# Reading the interface between a nanobody and HicB

The target, bacterial pilus assembly protein HicB: MNSKHQKTLQAVFAKPISATIEWRRIELLLIGIGCQCVEGEGSRVSFLMNCHRLDLHRPHPGKEAKRYQVKDVQSFLVLIGVKP

The starting nanobody: EVQLVESGGGLVQPGGSLRLSCAASGVTFSDNAMGWFRQAPGKGREFVATHTTFKGKGRTNYADSVKGRFTISRDNAGNSVYLQMNSLRAEDTAVYYCLFQILRYDRSGRLADYWGQGTQVTVSS

Predicted complex (target, then binder):
């Protein structure tokens, strides 16, 4: 992981749950950790690692992740053993 | 419709070795994960090891509790996965489940997971 990924990781685990994290940063973090990114129809995307799965929708037209998405990302990271 | 057949479980003494096998039938997919989870009595299923082929690249991952002792591999024909378990300990006692995961959405917009029925591994003096 690089310094940008580490900054994004810290932001995902911030309290209270952030609403200002750019979606692109979250995608790059998950790919950088080693998740497989499987594209679905429209905005649908899934991230998979160690046979655990995170299902999300890319935001449109905005570029910031919703708070519930950040919470889901945080929970997934804990599940796969990644800590800030 | 993927079917998984597990074998290789049994009773073994601490420090011993076992090799689990899982054969998948009814499938030819380029992007998939095959792997092993285990469940001890009274506990939830826990990840053990996986071999993933995704966009032409293969990758293995292991739970920390088994690194250095267990090795996952796949045959070149593509539909079998193996777990070589060395230096077995009592805490490795569990039912081991094979998993096959297709890394592509189906027509219903779902990612399919297939589980075997499990094979018992018992490590006891």
């Amino acid at each position: 992981m690089n310094s940008k990924h580490q900054k994004t990781l810290q932001a995902v685990f911030a309290k209270p749950i952030s609403a200002t994290i750019e979606w692109r940063r979250i995608e790059l973090l998950l790919i950088g950790i080693g998740c497989q990114c499987v594209e679905g129809e429209g905005s649908r995307v899934s991230f998979l690692m160690n046979c655990h799965r995170l299902d999300l929708h890319r935001p449109h037209p905005g570029k910031e992740a919703k708070r519930y998405q950040v919470k889901d990302v945080q929970s997934f990271l804990v599940l796969i053993g990644v800590k800030p | 419709e993927v079917q998984l057949v597990e074998s290789g479980g049994g009773l073994v003494q601490p420090g011993g070795s076992l090799r689990l096998s899982c054969a998948a039938s009814g499938v030819t997919f380029s992007d998939n994960a095959m792997g092993w989870f285990r469940q001890a009595p009274g506990k939830g299923r826990e990840f053990v090891a996986t071999h993933t082929t995704f966009k032409g690249k293969g990758r293995t991952n292991y739970a920390d509790s088994v690194k250095g002792r267990f090795t996952i591999s796949r045959d070149n024909a593509g539909n079998s996965v193996y777990l070589q378990m060395n230096s077995l300990r009592a805490e490795d006692t569990a039912v081991y489940y094979c998993l096959f995961q297709i890394l592509r959405y189906d027509r219903s917009g779902r990612l399919a997971d297939y589980w075997g029925q499990g094979t018992q591994v018992t490590v006891s003096s």

The nanobody initially meets target strand residues including Q36, V38 and L48, along with loop residues G34 and N50. Numbering runs sequentially along each chain, without an antibody scheme. All structures and binding effects here are computed, not measured.

Every replacement is in the nanobody, and each design is compared with the best so far, called the reference.

## F54Y and Y105R

Problem: F54 in CDR2 touches target Q36 and V38, while Y105 in CDR3 lies against target V38–G40 and R44 and hydrogen-bonds to S46. What happens when both change?

Solution: The calculation disfavors the pair and finds no reliable pose. Neither replacement can yet be blamed individually.

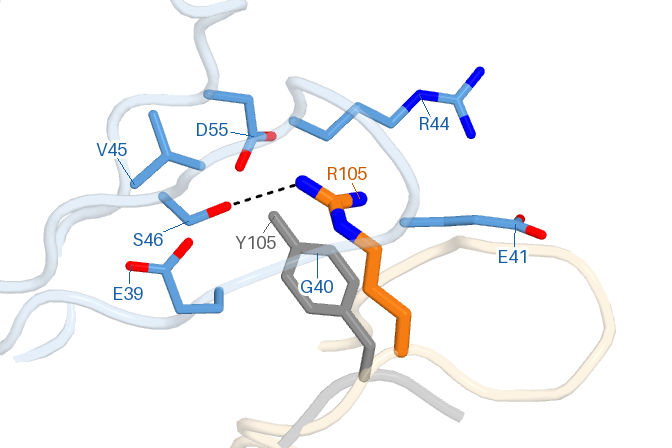
Y105R near target E39, R44 and S46, with the old side chain gray, the new one orange and target residues blue. Only one of the repeated predictions is pictured each time, with dashes for its possible hydrogen bonds; only those that persist from model to model count as bonds in the text.

## R59A and Q101R

Problem: R59 in CDR2 hydrogen-bonds to the target's G34 backbone, and Q101 in CDR3 touches target L48. What does this pair do?

Solution: It is favored and becomes the reference. The nanobody shifts: R101 hydrogen-bonds to target Q36, A59 grazes target I31, and K55 forms a salt bridge with target E39. Framework contacts with target N50 and C51 are lost. The new seating may explain the gain, though the replacements cannot be separated.

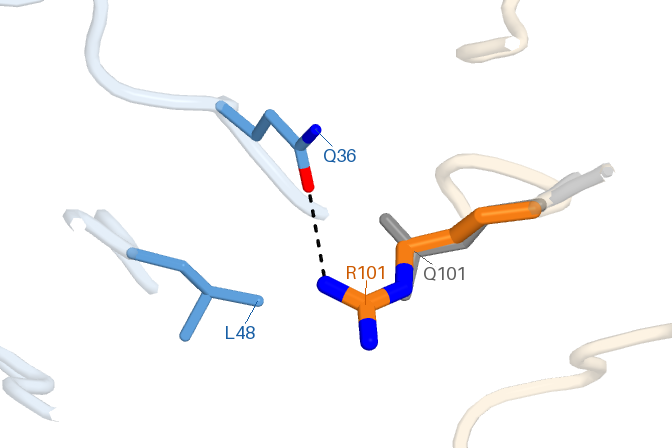
Q101R with target Q36 and L48, the two nanobodies superposed.

## Y105R

Problem: Y105 now touches target V38 and R44, hydrogen-bonds to S46 and pairs backbones with E39. Can arginine serve here?

Solution: The calculation strongly disfavors it, leaving the pose uncertain. A flexible, charged chain probably cannot match the ring's packing and hydroxyl bond.

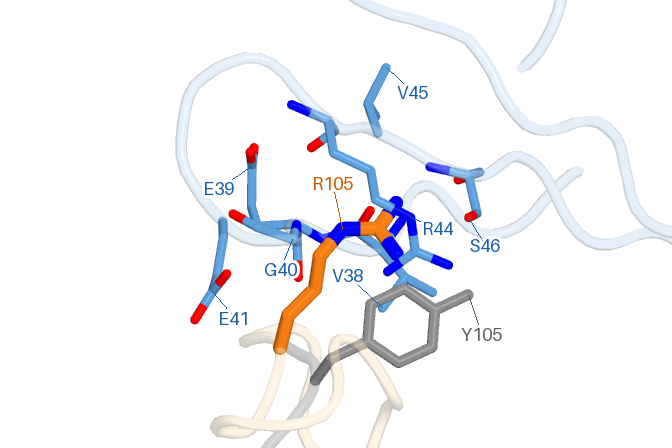
Y105R overlaid near target V38, E39, R44 and S46.

## K57E and G58V

Problem: In CDR2, K57 sits near the target's positive R24, and G58 has no lasting contact. How do these replacements fare?

Solution: The design is favored, and both carry forward. E57 forms a salt bridge with target R24 and touches L28, while A59 settles against target I31. V58 makes no lasting contact. Turning repulsion into attraction is the likely benefit, although valine could also shape the loop.

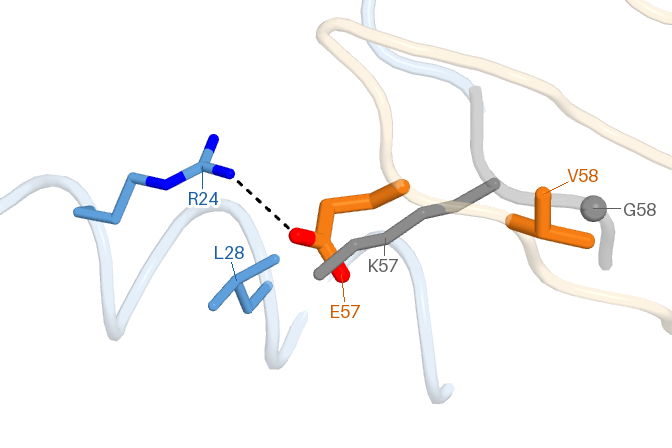
K57E and G58V with target R24 and L28.

## F54L and L103A

Problem: F54 rests on target I31, C37 and E39. L103 in CDR3 covers target Q36 and V38 and pairs backbones with E39. What if both shrink?

Solution: The design is heavily disfavored, with no dependable pose. Lost packing at either position could be responsible.

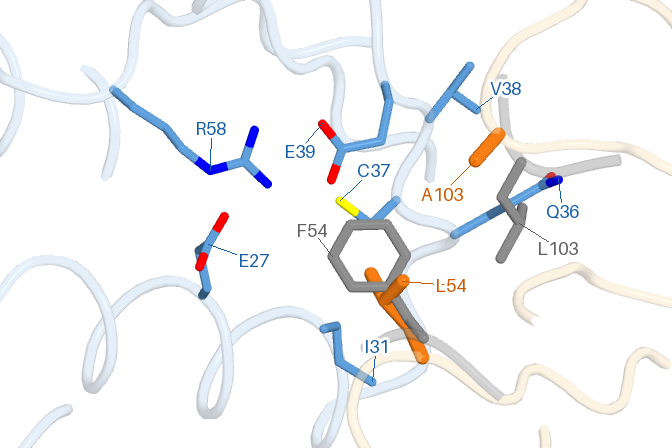
F54L and L103A near target I31, Q36–E39 and R58.

## L103S

Problem: What if only L103, on target Q36 and V38, becomes serine?

Solution: The calculation disfavors this by a wide margin and cannot place the nanobody reliably. Serine could still make backbone bonds, so the missing hydrophobic bulk is the likely cost.

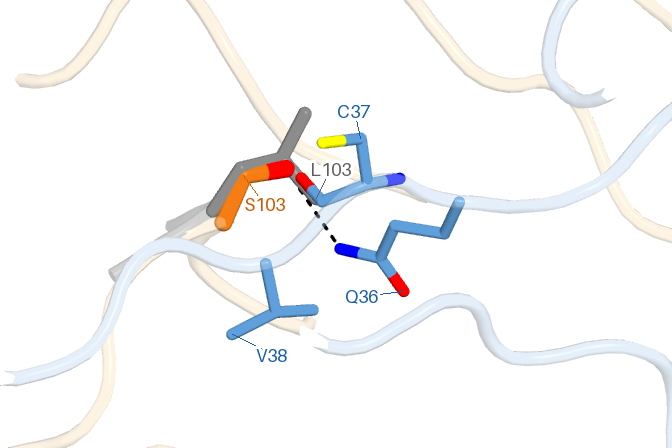
L103S beside target Q36, C37 and V38.

## F54V and R104Y

Problem: F54 touches target I31, C37 and E39, and R104 in CDR3 also touches E39. Do valine and tyrosine suit them?

Solution: They are strongly disfavored, and no clear pose emerges. Losing either the ring or a positive charge near target E39 may matter.

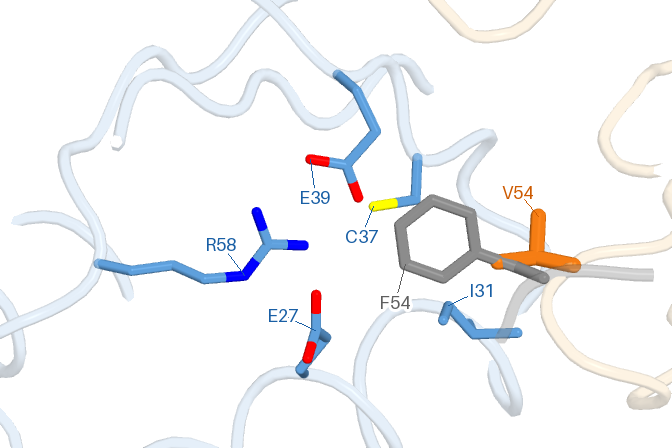
F54V near target I31, C37 and E39.

## F54M and Y105R

Problem: F54 lies on target I31, C37 and E39, and Y105 on target V38 and S46. Can flexible chains replace both rings?

Solution: The calculation comes out firmly against them. M54 touches target I31, Q36 and C37. R105 keeps the backbone pairing but loses the bond to target S46 and approaches the positive R53, suggesting repulsion adds to poorer packing.

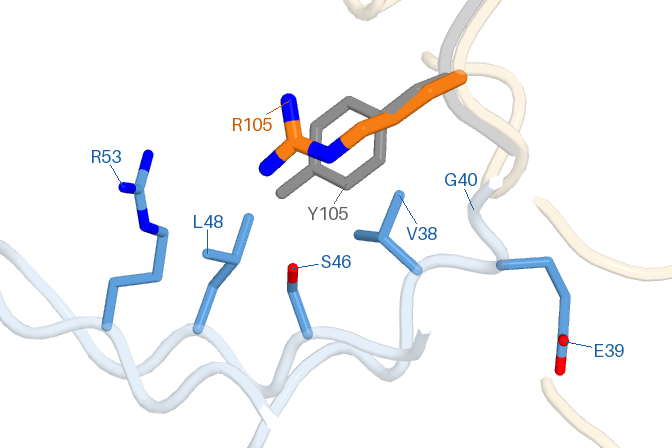
Y105R among target V38, E39, S46 and R53.

## K55A and Y105L

Problem: K55 in CDR2 bridges to target E39 but sits near the like-charged R58, and Y105 hydrogen-bonds to target S46. What do nonpolar replacements do?

Solution: The pair is sharply disfavored and yields no trustworthy pose. Any relief of repulsion is apparently outweighed by losing the salt bridge, the tyrosine or both.

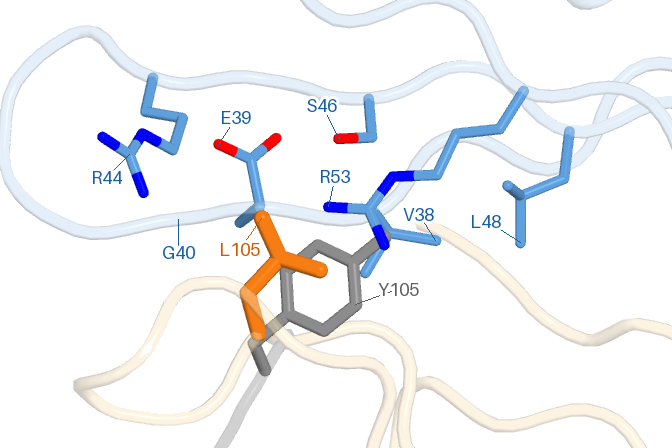
Y105L near target V38, S46 and R53.

## L99H

Problem: L99 in CDR3 has no persistent target contact in the reference. Does histidine change anything?

Solution: The calculation is essentially indifferent, and leucine stays. H99 makes no steady contact either, which probably explains the tolerance.

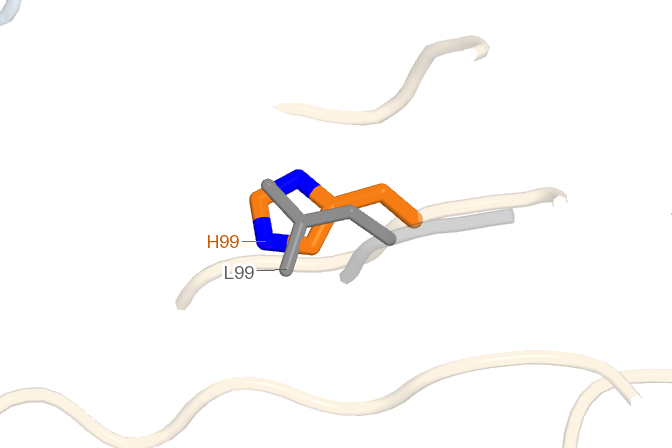
L99H, with no target residue close enough to draw.

## L103A and Y105P

Problem: L103 and Y105 both touch target V38 and pair with the E39 backbone. How do alanine and proline fare?

Solution: They are heavily disfavored, and the pose is unresolved. Both reduce packing surface, and proline lacks a backbone NH, which may disturb the pairing.

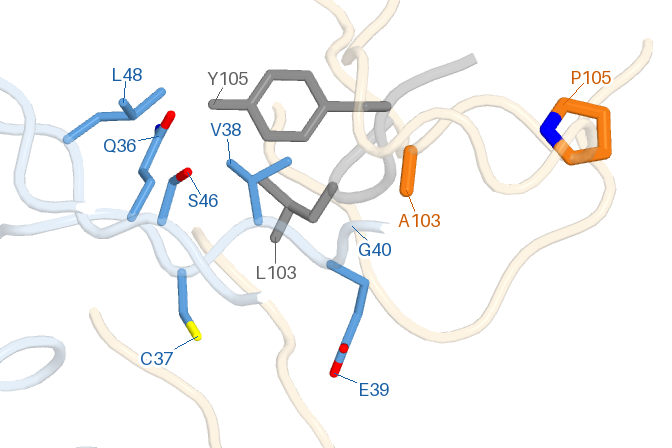
L103A and Y105P overlaid near target Q36–G40 and S46.

## T52A

Problem: T52 in CDR2 only brushes target Q36. What does trimming it do?

Solution: The calculation strongly favors T52A, making this the reference. A52 also just brushes Q36, so its own contacts do not explain the gain. Elsewhere, E57 takes over target I31 from F54, A59 reaches target G34, and framework N61 hydrogen-bonds to target N50. The smaller residue may let CDR2 settle differently.

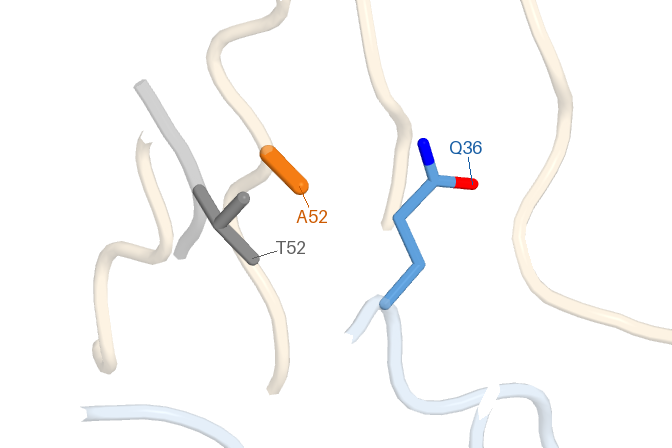
T52A beside target Q36.

## V58T and L111F

Problem: V58 grazes target I31, and L111 in CDR3 touches target V38. What follows from adding a hydroxyl and a ring?

Solution: The design is strongly disfavored. T58 still grazes I31, and F111 adds target L48, but R104 loses target E39. The larger ring might displace CDR3, though threonine could also contribute.

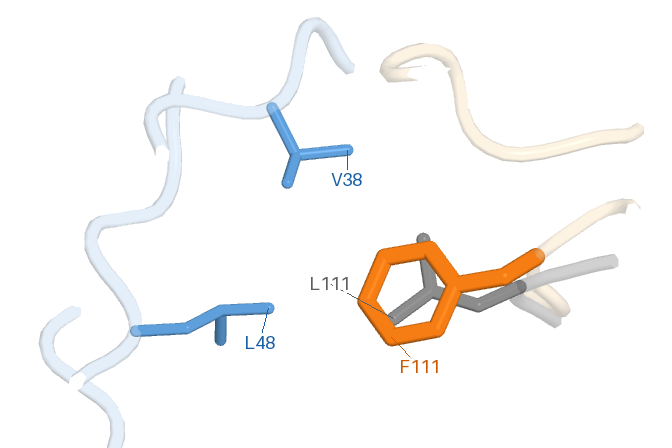
L111F with target V38 and L48.

## F54Y

Problem: F54 now lies against target C37 and E39. What does a hydroxyl add?

Solution: The design is neither favored nor disfavored, so phenylalanine remains. Y54 keeps the packing and hydrogen-bonds to target E39 and R58, while Y105 loses a bond to target R53. These effects may cancel. The tolerance also points to Y105R as the first design's liability, albeit in a different background.

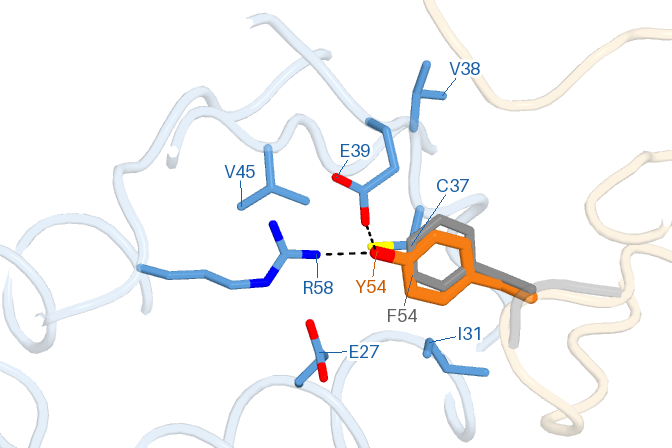
F54Y near target C37, E39 and R58.

## A59Q and R101M

Problem: A59 fits against target I31 and G34, and R101 hydrogen-bonds to target Q36. What happens with glutamine and methionine?

Solution: The calculation disfavors them by a large margin. Q59 bonds to target G34 and Q36, and M101 touches target L48 and C51. The nanobody shifts, regaining its early framework contacts while F54 and K55 lose target E39. That resemblance to the starting pose may explain the setback.

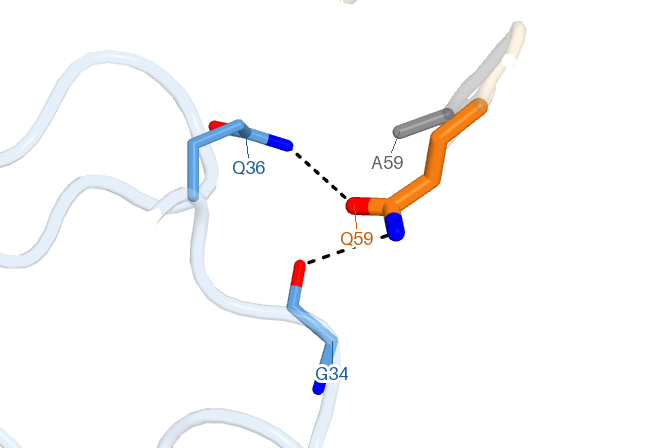
A59Q with target G34 and Q36, the two nanobodies superposed.

## A52V and F54D

Problem: A52 skims target Q36, and F54 covers target C37 and E39. Do valine and aspartate fit?

Solution: They are strongly disfavored, with no settled pose. Valine restores threonine-like bulk, and aspartate trades the ring for a negative charge near target E39. Either could hurt.

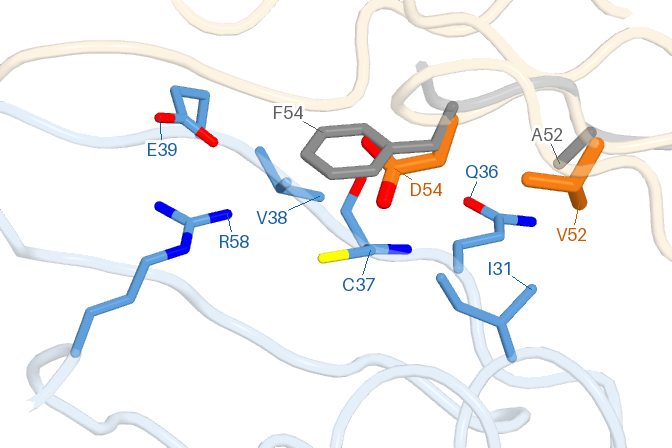
A52V and F54D overlaid near target Q36, C37 and E39.

## E57K and A59R

Problem: E57 bridges to target R24 and touches L28 and I31, while A59 meets target I31 and G34. What if both revert?

Solution: The reversion is heavily disfavored and leaves the pose in doubt. Lysine probably repels target R24, and arginine may crowd I31.

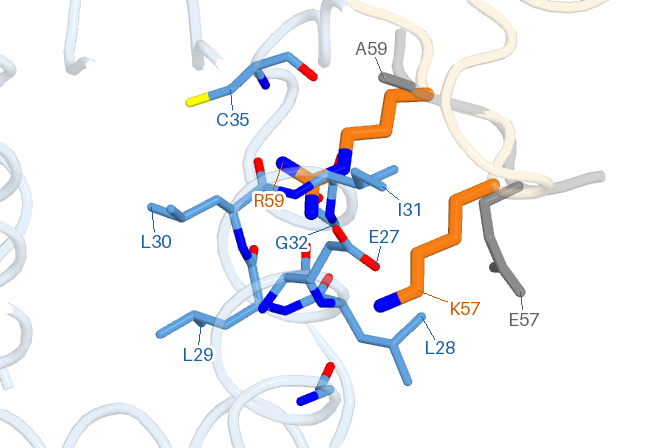
E57K and A59R overlaid near target R24, L28 and I31.

## F54I

Problem: Can isoleucine stand in for F54 against target C37 and E39?

Solution: The calculation strongly disfavors it. I54 touches target I31, Q36 and C37 but misses E39. E57 also loses its bridge to target R24, and Y105 its bond to target R53. A flat ring seems to matter beyond hydrophobicity alone.

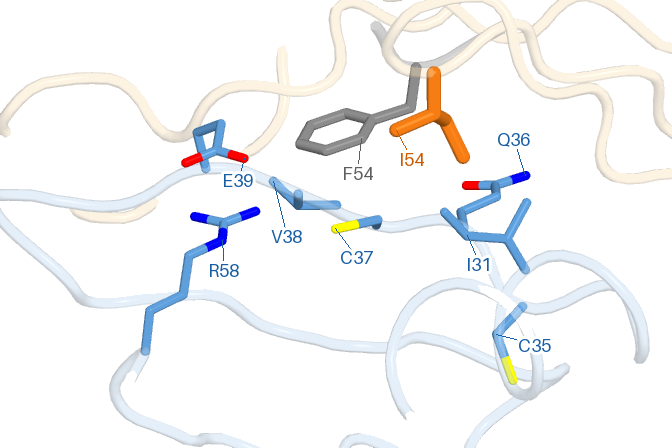
F54I near target I31, Q36, C37 and E39.

## What HicB wants from a binder

The best design carries T52A, K57E, G58V, R59A and Q101R. It is strongly favored over the start, and its interface is predicted with confidence.

Its sequence: EVQLVESGGGLVQPGGSLRLSCAASGVTFSDNAMGWFRQAPGKGREFVATHATFKGEVATNYADSVKGRFTISRDNAGNSVYLQMNSLRAEDTAVYYCLFRILRYDRSGRLADYWGQGTQVTVSS

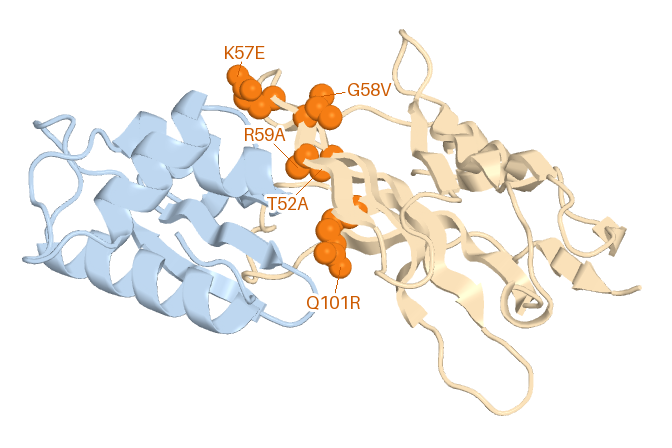
The final complex, with HicB pale blue, the nanobody pale orange and replaced side chains as orange spheres.

The predictions favor a grip centered on target V38 and E39. In CDR3, hydrophobic L103 and aromatic Y105 cover V38 and pair with the E39 backbone, and the tyrosine hydrogen-bonds to target S46 and R53. In CDR2, position 54 suits phenylalanine or tyrosine, and position 52 prefers small alanine to threonine.

Supported only by paired replacements are acidic E57 facing target R24, basic K55 and R104 near target E39, small A59 against target I31, and R101 bonding to target Q36.

The predictions argue against losing the ring at 54 or 105, shrinking 103, or placing positive charge opposite target R24 or R53. Extra contacts alone do not guarantee better predicted binding, especially when they come at the expense of those around target E39.